User: The target is a DUF4440 domain-containing protein from Rhodobacterales.

Target sequence: MTDLETTLWESEKSFWMEGADFYESRLADGALMVLPYPVGLMRRDAAIDAIRQAPRWGGVELSDRAVTRRGATAVLSYRATGWRDGDGVPYRALCASTYVEDDDGTWLMLAHNQQALGEDVV

Starting minibinder: SLEEEVKNMTKEELVEFVFEHLKERYGGDNLTEEEKRRYKERIKEMLEKHGIDVKFTFTIFYL

Computed backbone of the complex, before any changes:
């Protein structure tokens, strides 16, 4: 795994585990999110506002990971399994995130989407 | 719209509405009765704290 891939996967996990300060510093201007029904489309600042109020995931695993890079753009895809504060039933989703490199060499999330998985999806 | 679907619901109905949509994503029928009660209490707390904002409540459970 390249140093960039390690950086991107660490950033991805931080978006699940860290709070609003991380979101403010690591979401690109104009970042867009697509979340499961009924949320749907959400813009950068709405996501930051929601995270200020949200408890963070107690744990998360990112599996079936893949990265594709084209220049200053990278796309991650993965399966997320997340646990709330000791509750036994995980949240599972297929996810993709698009990162872009800014002028300072920092990789910022420009897009994120989740497809929530039901119990009958393995 | 979501607002049209929920506009005439009582608070108790809103809790059930949110729980039913979330449970498929959180283990469905495998939840114990105690786990169901804890999830519903959490949903109720979020709806009360955020002024019955159902969309915002769902966002908290996904991000």
């Amino acid at each position: 795994m390249t140093d960039l891939e390690t950086t991107l996967w660490e950033s991805e996990k931080s978006f699940w585990m860290e709070g609003a300060d991380f979101y403010e510093s690591r979401l690109a201007d104009g970042a867009l999110m697509v979340l499961p029904y009924p949320v749907g489309l959400m813009r950068r600042d709405a996501a930051i506002d929601a995270i200020r109020q949200a408890p963070r995931w107690g744990g998360v695993e990112l599996s079936d990971r893949a990265v594709t890079r084209r220049g200053a753009t990278a796309v991650l895809s993965y399966r997320a399994t997340g646990w709330r504060d000791g509750d036994g039933v995980p949240y599972r989703a297929l996810c993709a995130s698009t990162y872009v490199e800014d002028d300072d060499g920092t990789w910022l999330m420009l897009a994120h989407n989740q497809q929530a998985l039901g119990e009958d999806v393995v | 719209s979501l607002e049209e679907e929920v506009k005439n619901m009582t608070k108790e109905e809103l809790v059930e509405f949110v729980f039913e949509h979330l449970k498929e994503r959180y283990g469905g029928d495998n939840l114990t009765e105690e786990e169901k009660r804890r999830y519903k209490e959490r949903i109720k707390e979020m709806l009360e704290k955020h002024g019955i904002d159902v969309k915002f409540t769902f966002t908290i459970f996904y991000l």

All structures and binding outcomes here are computed, not measured.

The first variant changes binder Tyr62 to Ala and Leu63 to Arg. The starting design has no reliable pose, so their contacts are unknown. Does this improve predicted binding?

Advisor: No, it is a predicted regression. The pose stays uncertain, so contacts cannot explain why. The starting design remains the parent.

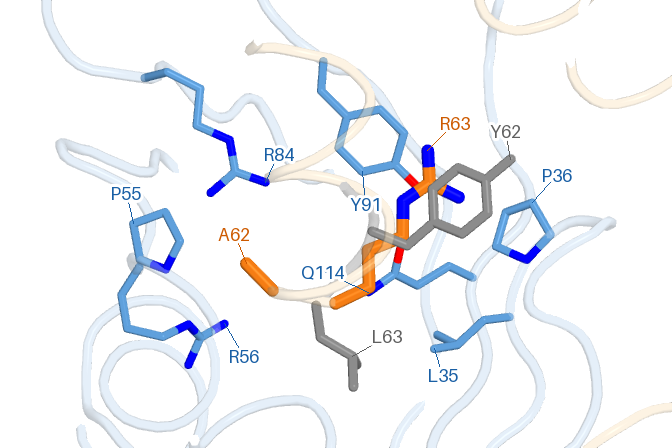
Tyr62 to Ala and Leu63 to Arg near target Leu35, Pro36 and Tyr91, with old side chains gray, new ones orange and target residues blue. The close-ups each come from a single predicted structure, whose polar contacts are dashed; some don't hold up in repeat predictions, and the text doesn't count them.

User: Next are binder Leu14 to Lys and Phe56 to Leu, again with no dependable prior contacts. Stronger or weaker?

Advisor: Stronger in the prediction, and this becomes the parent. A pose emerges with Leu56 against target Ala50, while Lys14 makes no lasting contact. Either edit could be responsible.

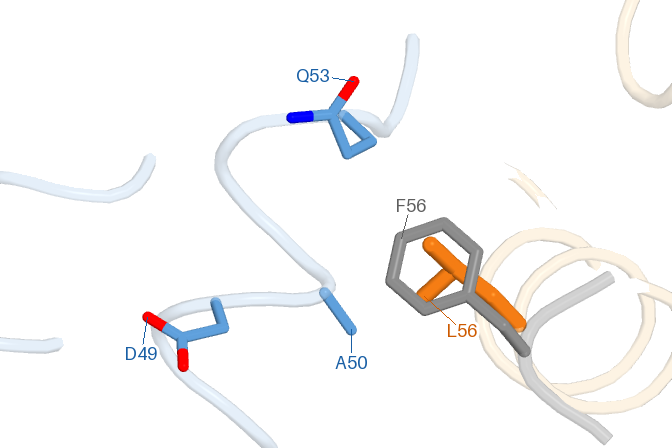
Phe56 to Leu beside target Asp49, Ala50 and Gln53.

User: Binder Glu5, grazing target Tyr37, goes to Gln, and Tyr26, resting on target Pro90 and Tyr91, to His. Gain, loss or no change?

Advisor: No predicted change, so the parent stays. Gln5 still grazes Tyr37, and His26 only brushes target Val89. A new contact between binder Arg42 and target Arg84 may compensate.

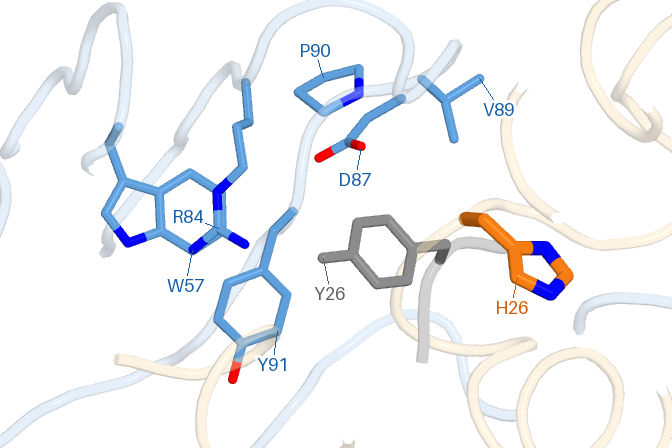
Tyr26 to His near target Val89, Pro90 and Tyr91.

User: Is binder Arg25 to Ala an improvement? The arginine, in helix 2, hydrogen-bonds to the backbone of target Tyr37 and lies against Ala116.

Advisor: Yes, a predicted improvement, and it is kept. Ala25 lightly touches target Tyr91, Arg92, Ala116 and Gly118, while binder Tyr39 leaves target Asp87. A small side chain probably lets the helix settle closer, outweighing the lost bond.

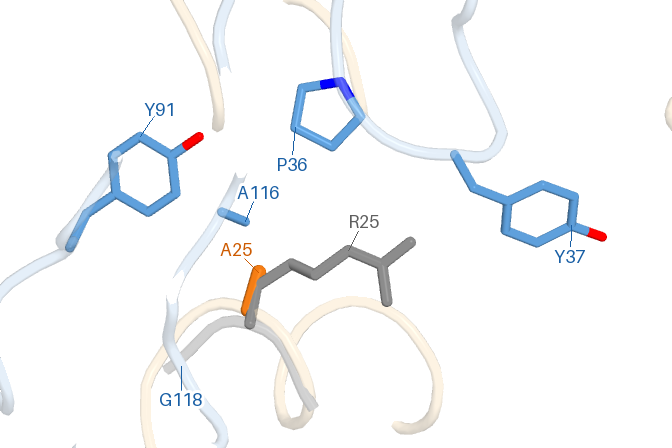
Arg25 to Ala near target Tyr37, Tyr91, Ala116 and Gly118.

User: Binder Ile52, a loop residue touching target Gln53, goes to Arg. Is that a stronger or weaker binder?

Advisor: Far weaker, as modelled, and it is dropped. Arg52 finds no stable partner, binder His50 takes over Gln53, and binder Tyr26 loses target Trp57. The isoleucine may support the loop's shape through hydrophobic packing that arginine cannot supply.

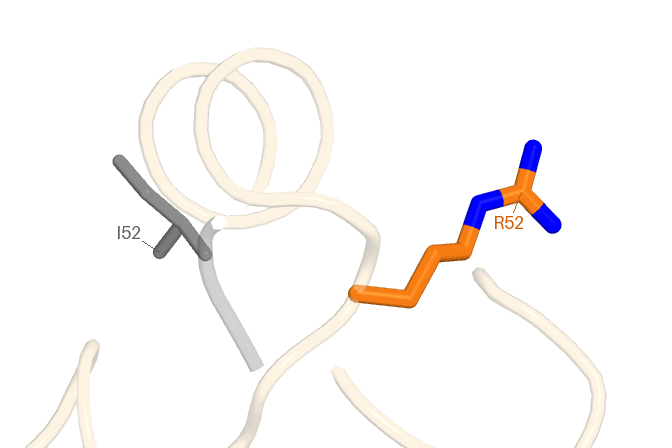
Ile52 to Arg, with the old binder overlaid on the new pose and no target residue near enough to draw.

User: Binder Leu2, on target Pro38, and His21, on target Tyr37, both go to Met. Gain, loss or no change?

Advisor: A predicted loss, so neither is kept. The methionines retain those partners, but binder Arg42 and Phe61 lose hydrogen bonds to target Asp85 and Arg84. Flexible side chains may anchor the pose less well, though the edits cannot be separated.

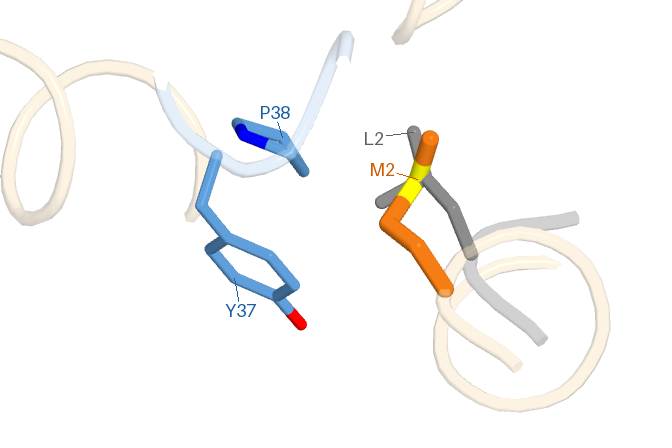
Leu2 to Met beside target Tyr37 and Pro38.

User: Binder Phe58, in helix 4, sits against target Pro38. Does Phe58 to Leu improve things?

Advisor: No, the prediction is worse, and Phe58 stays. Leu58 reaches target Pro38 and Val39, but contacts shift elsewhere, and binder Tyr62 loses its hydrogen bond to the target's Tyr37 backbone. An aromatic face probably seats the helix better against proline.

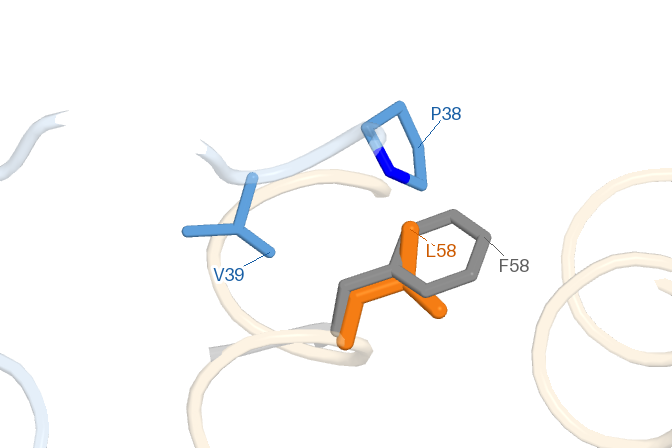
Phe58 to Leu beside target Pro38 and Val39.

User: Binder Lys55, touching target Val39, goes to Arg, and Thr59, touching target Met42 and Ala50, to Val. Stronger or weaker?

Advisor: Computed to be stronger, and both carry forward. Arg55 adds hydrogen bonds to the target backbone at Val39 and Leu41, and Val59 adds contact with Val39. Arginine offers more donors and valine suits a nonpolar patch, so either may help. Binder Ala25 also gains a backbone bond with target Gly118, though some contacts elsewhere disappear.

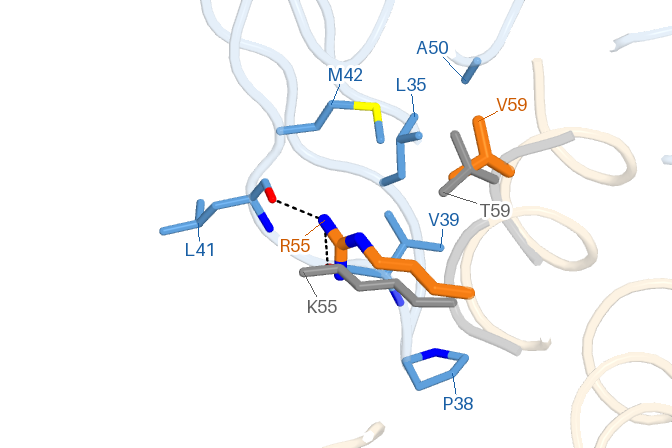
Lys55 to Arg and Thr59 to Val near target Val39, Leu41, Met42 and Ala50.

User: Binder Glu5, still skimming target Tyr37, goes to Val, and Leu56, against target Ala50 and Gln53, to Tyr. Gain, loss or no change?

Advisor: A modelled loss, so the parent stands. Val5 makes no lasting contact, Tyr56 shifts to target Asp49, and the bond from binder Ala25 to target Gly118 disappears. Position 56 may be too tight for a ring, consistent with the earlier replacement of Phe56, but neither variant isolates it.

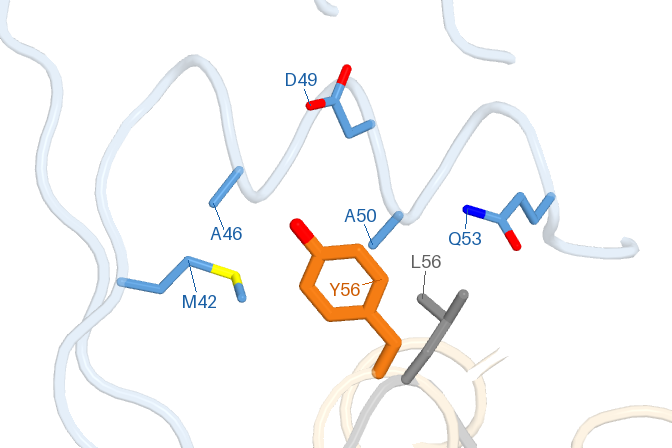
Leu56 to Tyr near target Asp49, Ala50 and Gln53.

User: Does binder Leu31 to Trp help? This loop leucine leans on target Val89.

Advisor: Yes, predicted binding improves, and Trp31 is kept. It still contacts Val89, while binder Glu35, Arg38 and Tyr39 gain hydrogen bonds to target Gly88, Gly86 and Asp87, respectively, and Tyr39 gives up its bond to Val89. The larger ring may reseat helix 3 along this target loop.

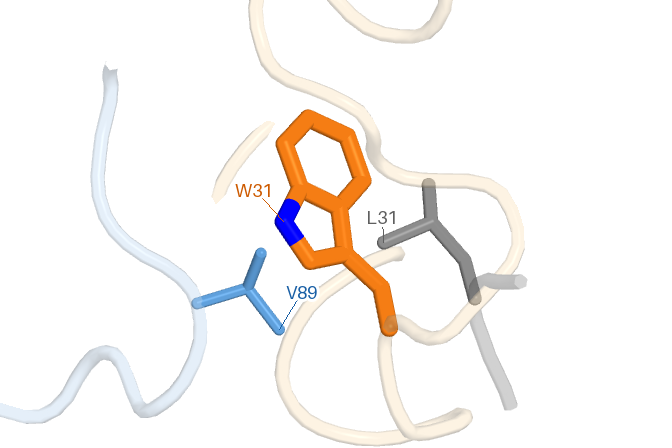
Leu31 to Trp beside target Val89.

User: Binder Arg42 hydrogen-bonds to the backbone of target Asp85 and forms a salt bridge with Asp87. Is Arg42 to Lys stronger or weaker?

Advisor: Neither; it is predicted to bind equivalently and is not kept. Lys42 only grazes target Arg84 and Asp85, and binder Arg38 loses its bond to target Gly86. These polar contacts apparently contribute little, perhaps because water competes for them.

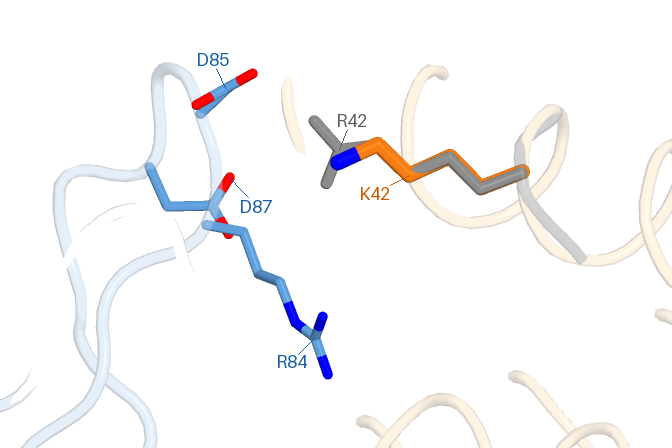
Arg42 to Lys near target Arg84, Asp85 and Asp87.

User: Binder Tyr62 nestles among target Pro36, Val39 and Tyr91, bonding to Tyr37's backbone and, through its own backbone, to Gln114. Gain, loss or no change from Tyr62 to Phe?

Advisor: No computed change, and Tyr62 stays. Phe62 preserves everything except the Tyr37 bond, suggesting that the ring matters more than the hydroxyl.

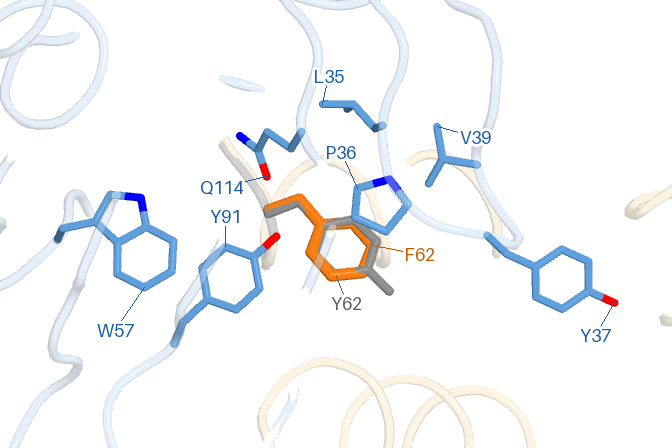
Tyr62 to Phe among target Pro36, Tyr37, Val39, Tyr91 and Gln114.

User: Binder His21, against target Tyr37, and Tyr39, touching and hydrogen-bonded to target Asp87, both go to Phe. An improvement?

Advisor: Yes, by prediction, and this is the new parent. Phe21 covers target Tyr37 and Pro38, while Phe39 has no steady partner. Binder Glu35, Arg38 and Arg42 lose bonds to the target backbone, but binder Tyr26 and Ile60 regain target Pro90 and Pro55. Better nonpolar packing plausibly outweighs those losses, though neither edit can claim sole credit.

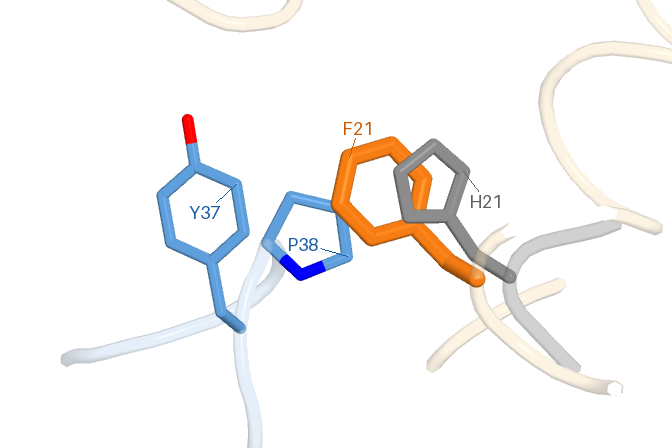
His21 to Phe beside target Tyr37 and Pro38.

User: Binder Lys44, in helix 3, has no regular contact with the target. Is Lys44 to Arg stronger or weaker?

Advisor: Neither, in the model, so it is not adopted. Arg44 keeps the charge and likewise stays clear of the target.

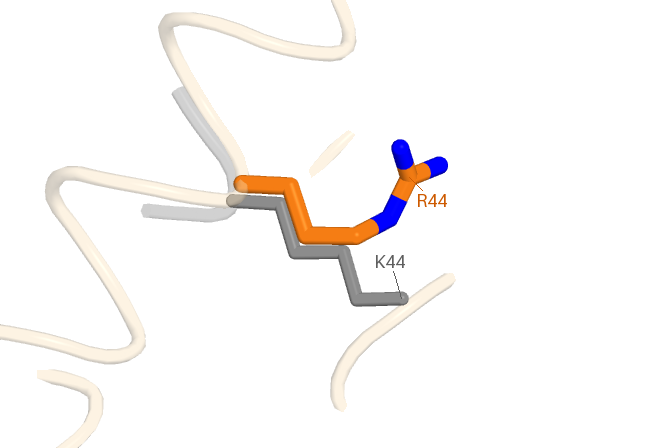
Lys44 to Arg, with no target residue near enough to draw.

User: Binder Glu24, brushing target Gly118, goes to Lys, and Arg42, now against the like-charged target Arg84, also to Lys. Gain, loss or no change?

Advisor: No predicted change, and the parent stays. Lys24 bonds backbone to backbone with target Glu119, which needs no particular side chain, and Lys42 skims target Asp85.

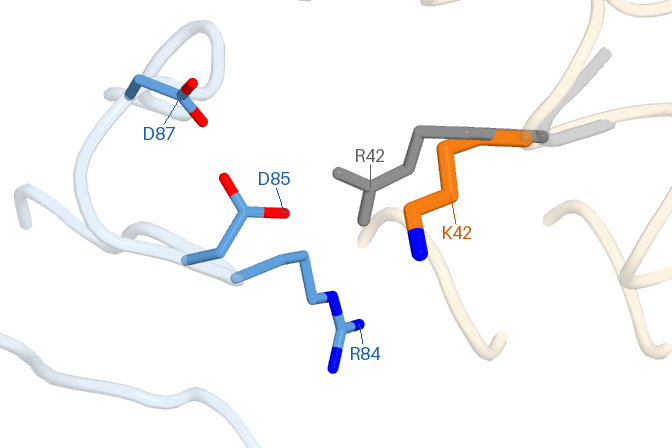
Arg42 to Lys near target Arg84, Asp85 and Asp87.

User: Does pairing binder Arg42 to Lys with Lys44 to Arg help? Arg42 lies against target Arg84, and Lys44 is off the interface.

Advisor: No; predicted binding is neither better nor worse, and the pair is dropped. Lys42 forms a salt bridge with target Asp85, and Arg44 stays unengaged. Again, charge pairing here seems to count for little.

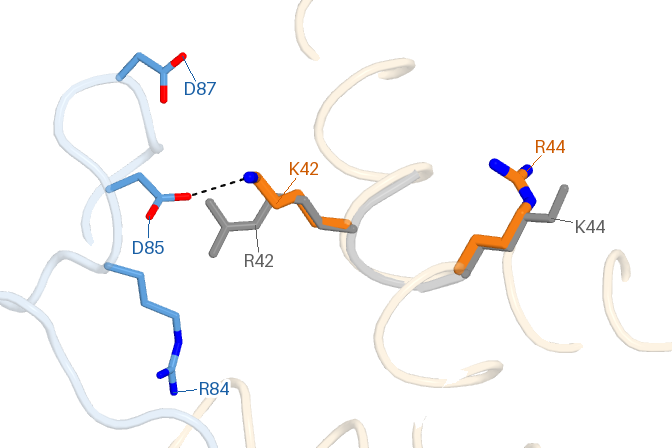
Arg42 to Lys and Lys44 to Arg, shown with target Arg84, Asp85 and Asp87.

User: Binder Arg38 forms a salt bridge with target Asp87. Is Arg38 to Gln stronger or weaker?

Advisor: Neither; it is expected to bind equivalently, and Arg38 stays. Gln38 only grazes Asp87, so the bridge appears dispensable.

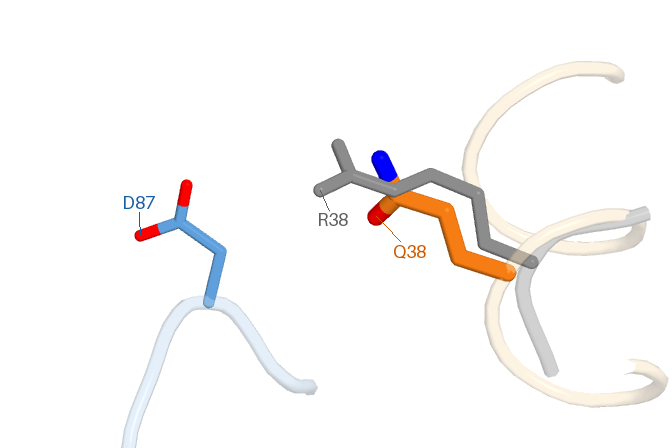
Arg38 to Gln beside target Asp87.

User: Which design is best overall, and what does this target want?

Advisor: The best is the current parent, carrying Lys14, Phe21, Ala25, Trp31, Phe39, Arg55, Leu56 and Val59. It is predicted to bind far better than the start, with a confidently modelled interface.

Final sequence: SLEEEVKNMTKEEKVEFVFEFLKEAYGGDNWTEEEKRRFKERIKEMLEKHGIDVRLTFVIFYL

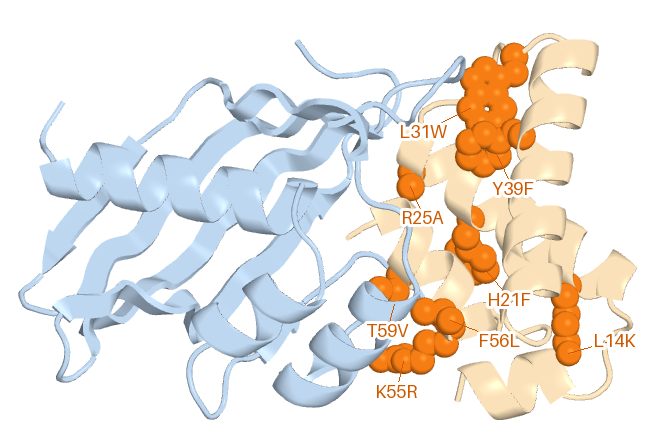
The final complex, with the target pale blue, the binder pale orange and side chains that differ from the start as orange spheres.

The predictions favor nonpolar cover for the target's Pro36 to Val39 loop, supplied by binder Leu2 and aromatic rings at 21, 58 and 62. They favor compact aliphatic residues at binder 56 and 59 against target Ala50, and Arg55 to reach the target backbone, although these come from paired edits. Binder Ile60 and Leu63 add packing and backbone hydrogen bonds around target Pro55 and its neighbours. Single edits support a small residue at binder 25, beside target Gly118, and a large ring at 31, on target Val89.

The predictions argue most strongly against arginine in place of binder Ile52, and also against a long side chain at 25 or leucine at 58. With less certainty, they disfavor a ring at 56, methionines at 2 and 21, and Ala62 with Arg63. Adjusting charged contacts to target Arg84, Asp85 and Asp87 makes little predicted difference.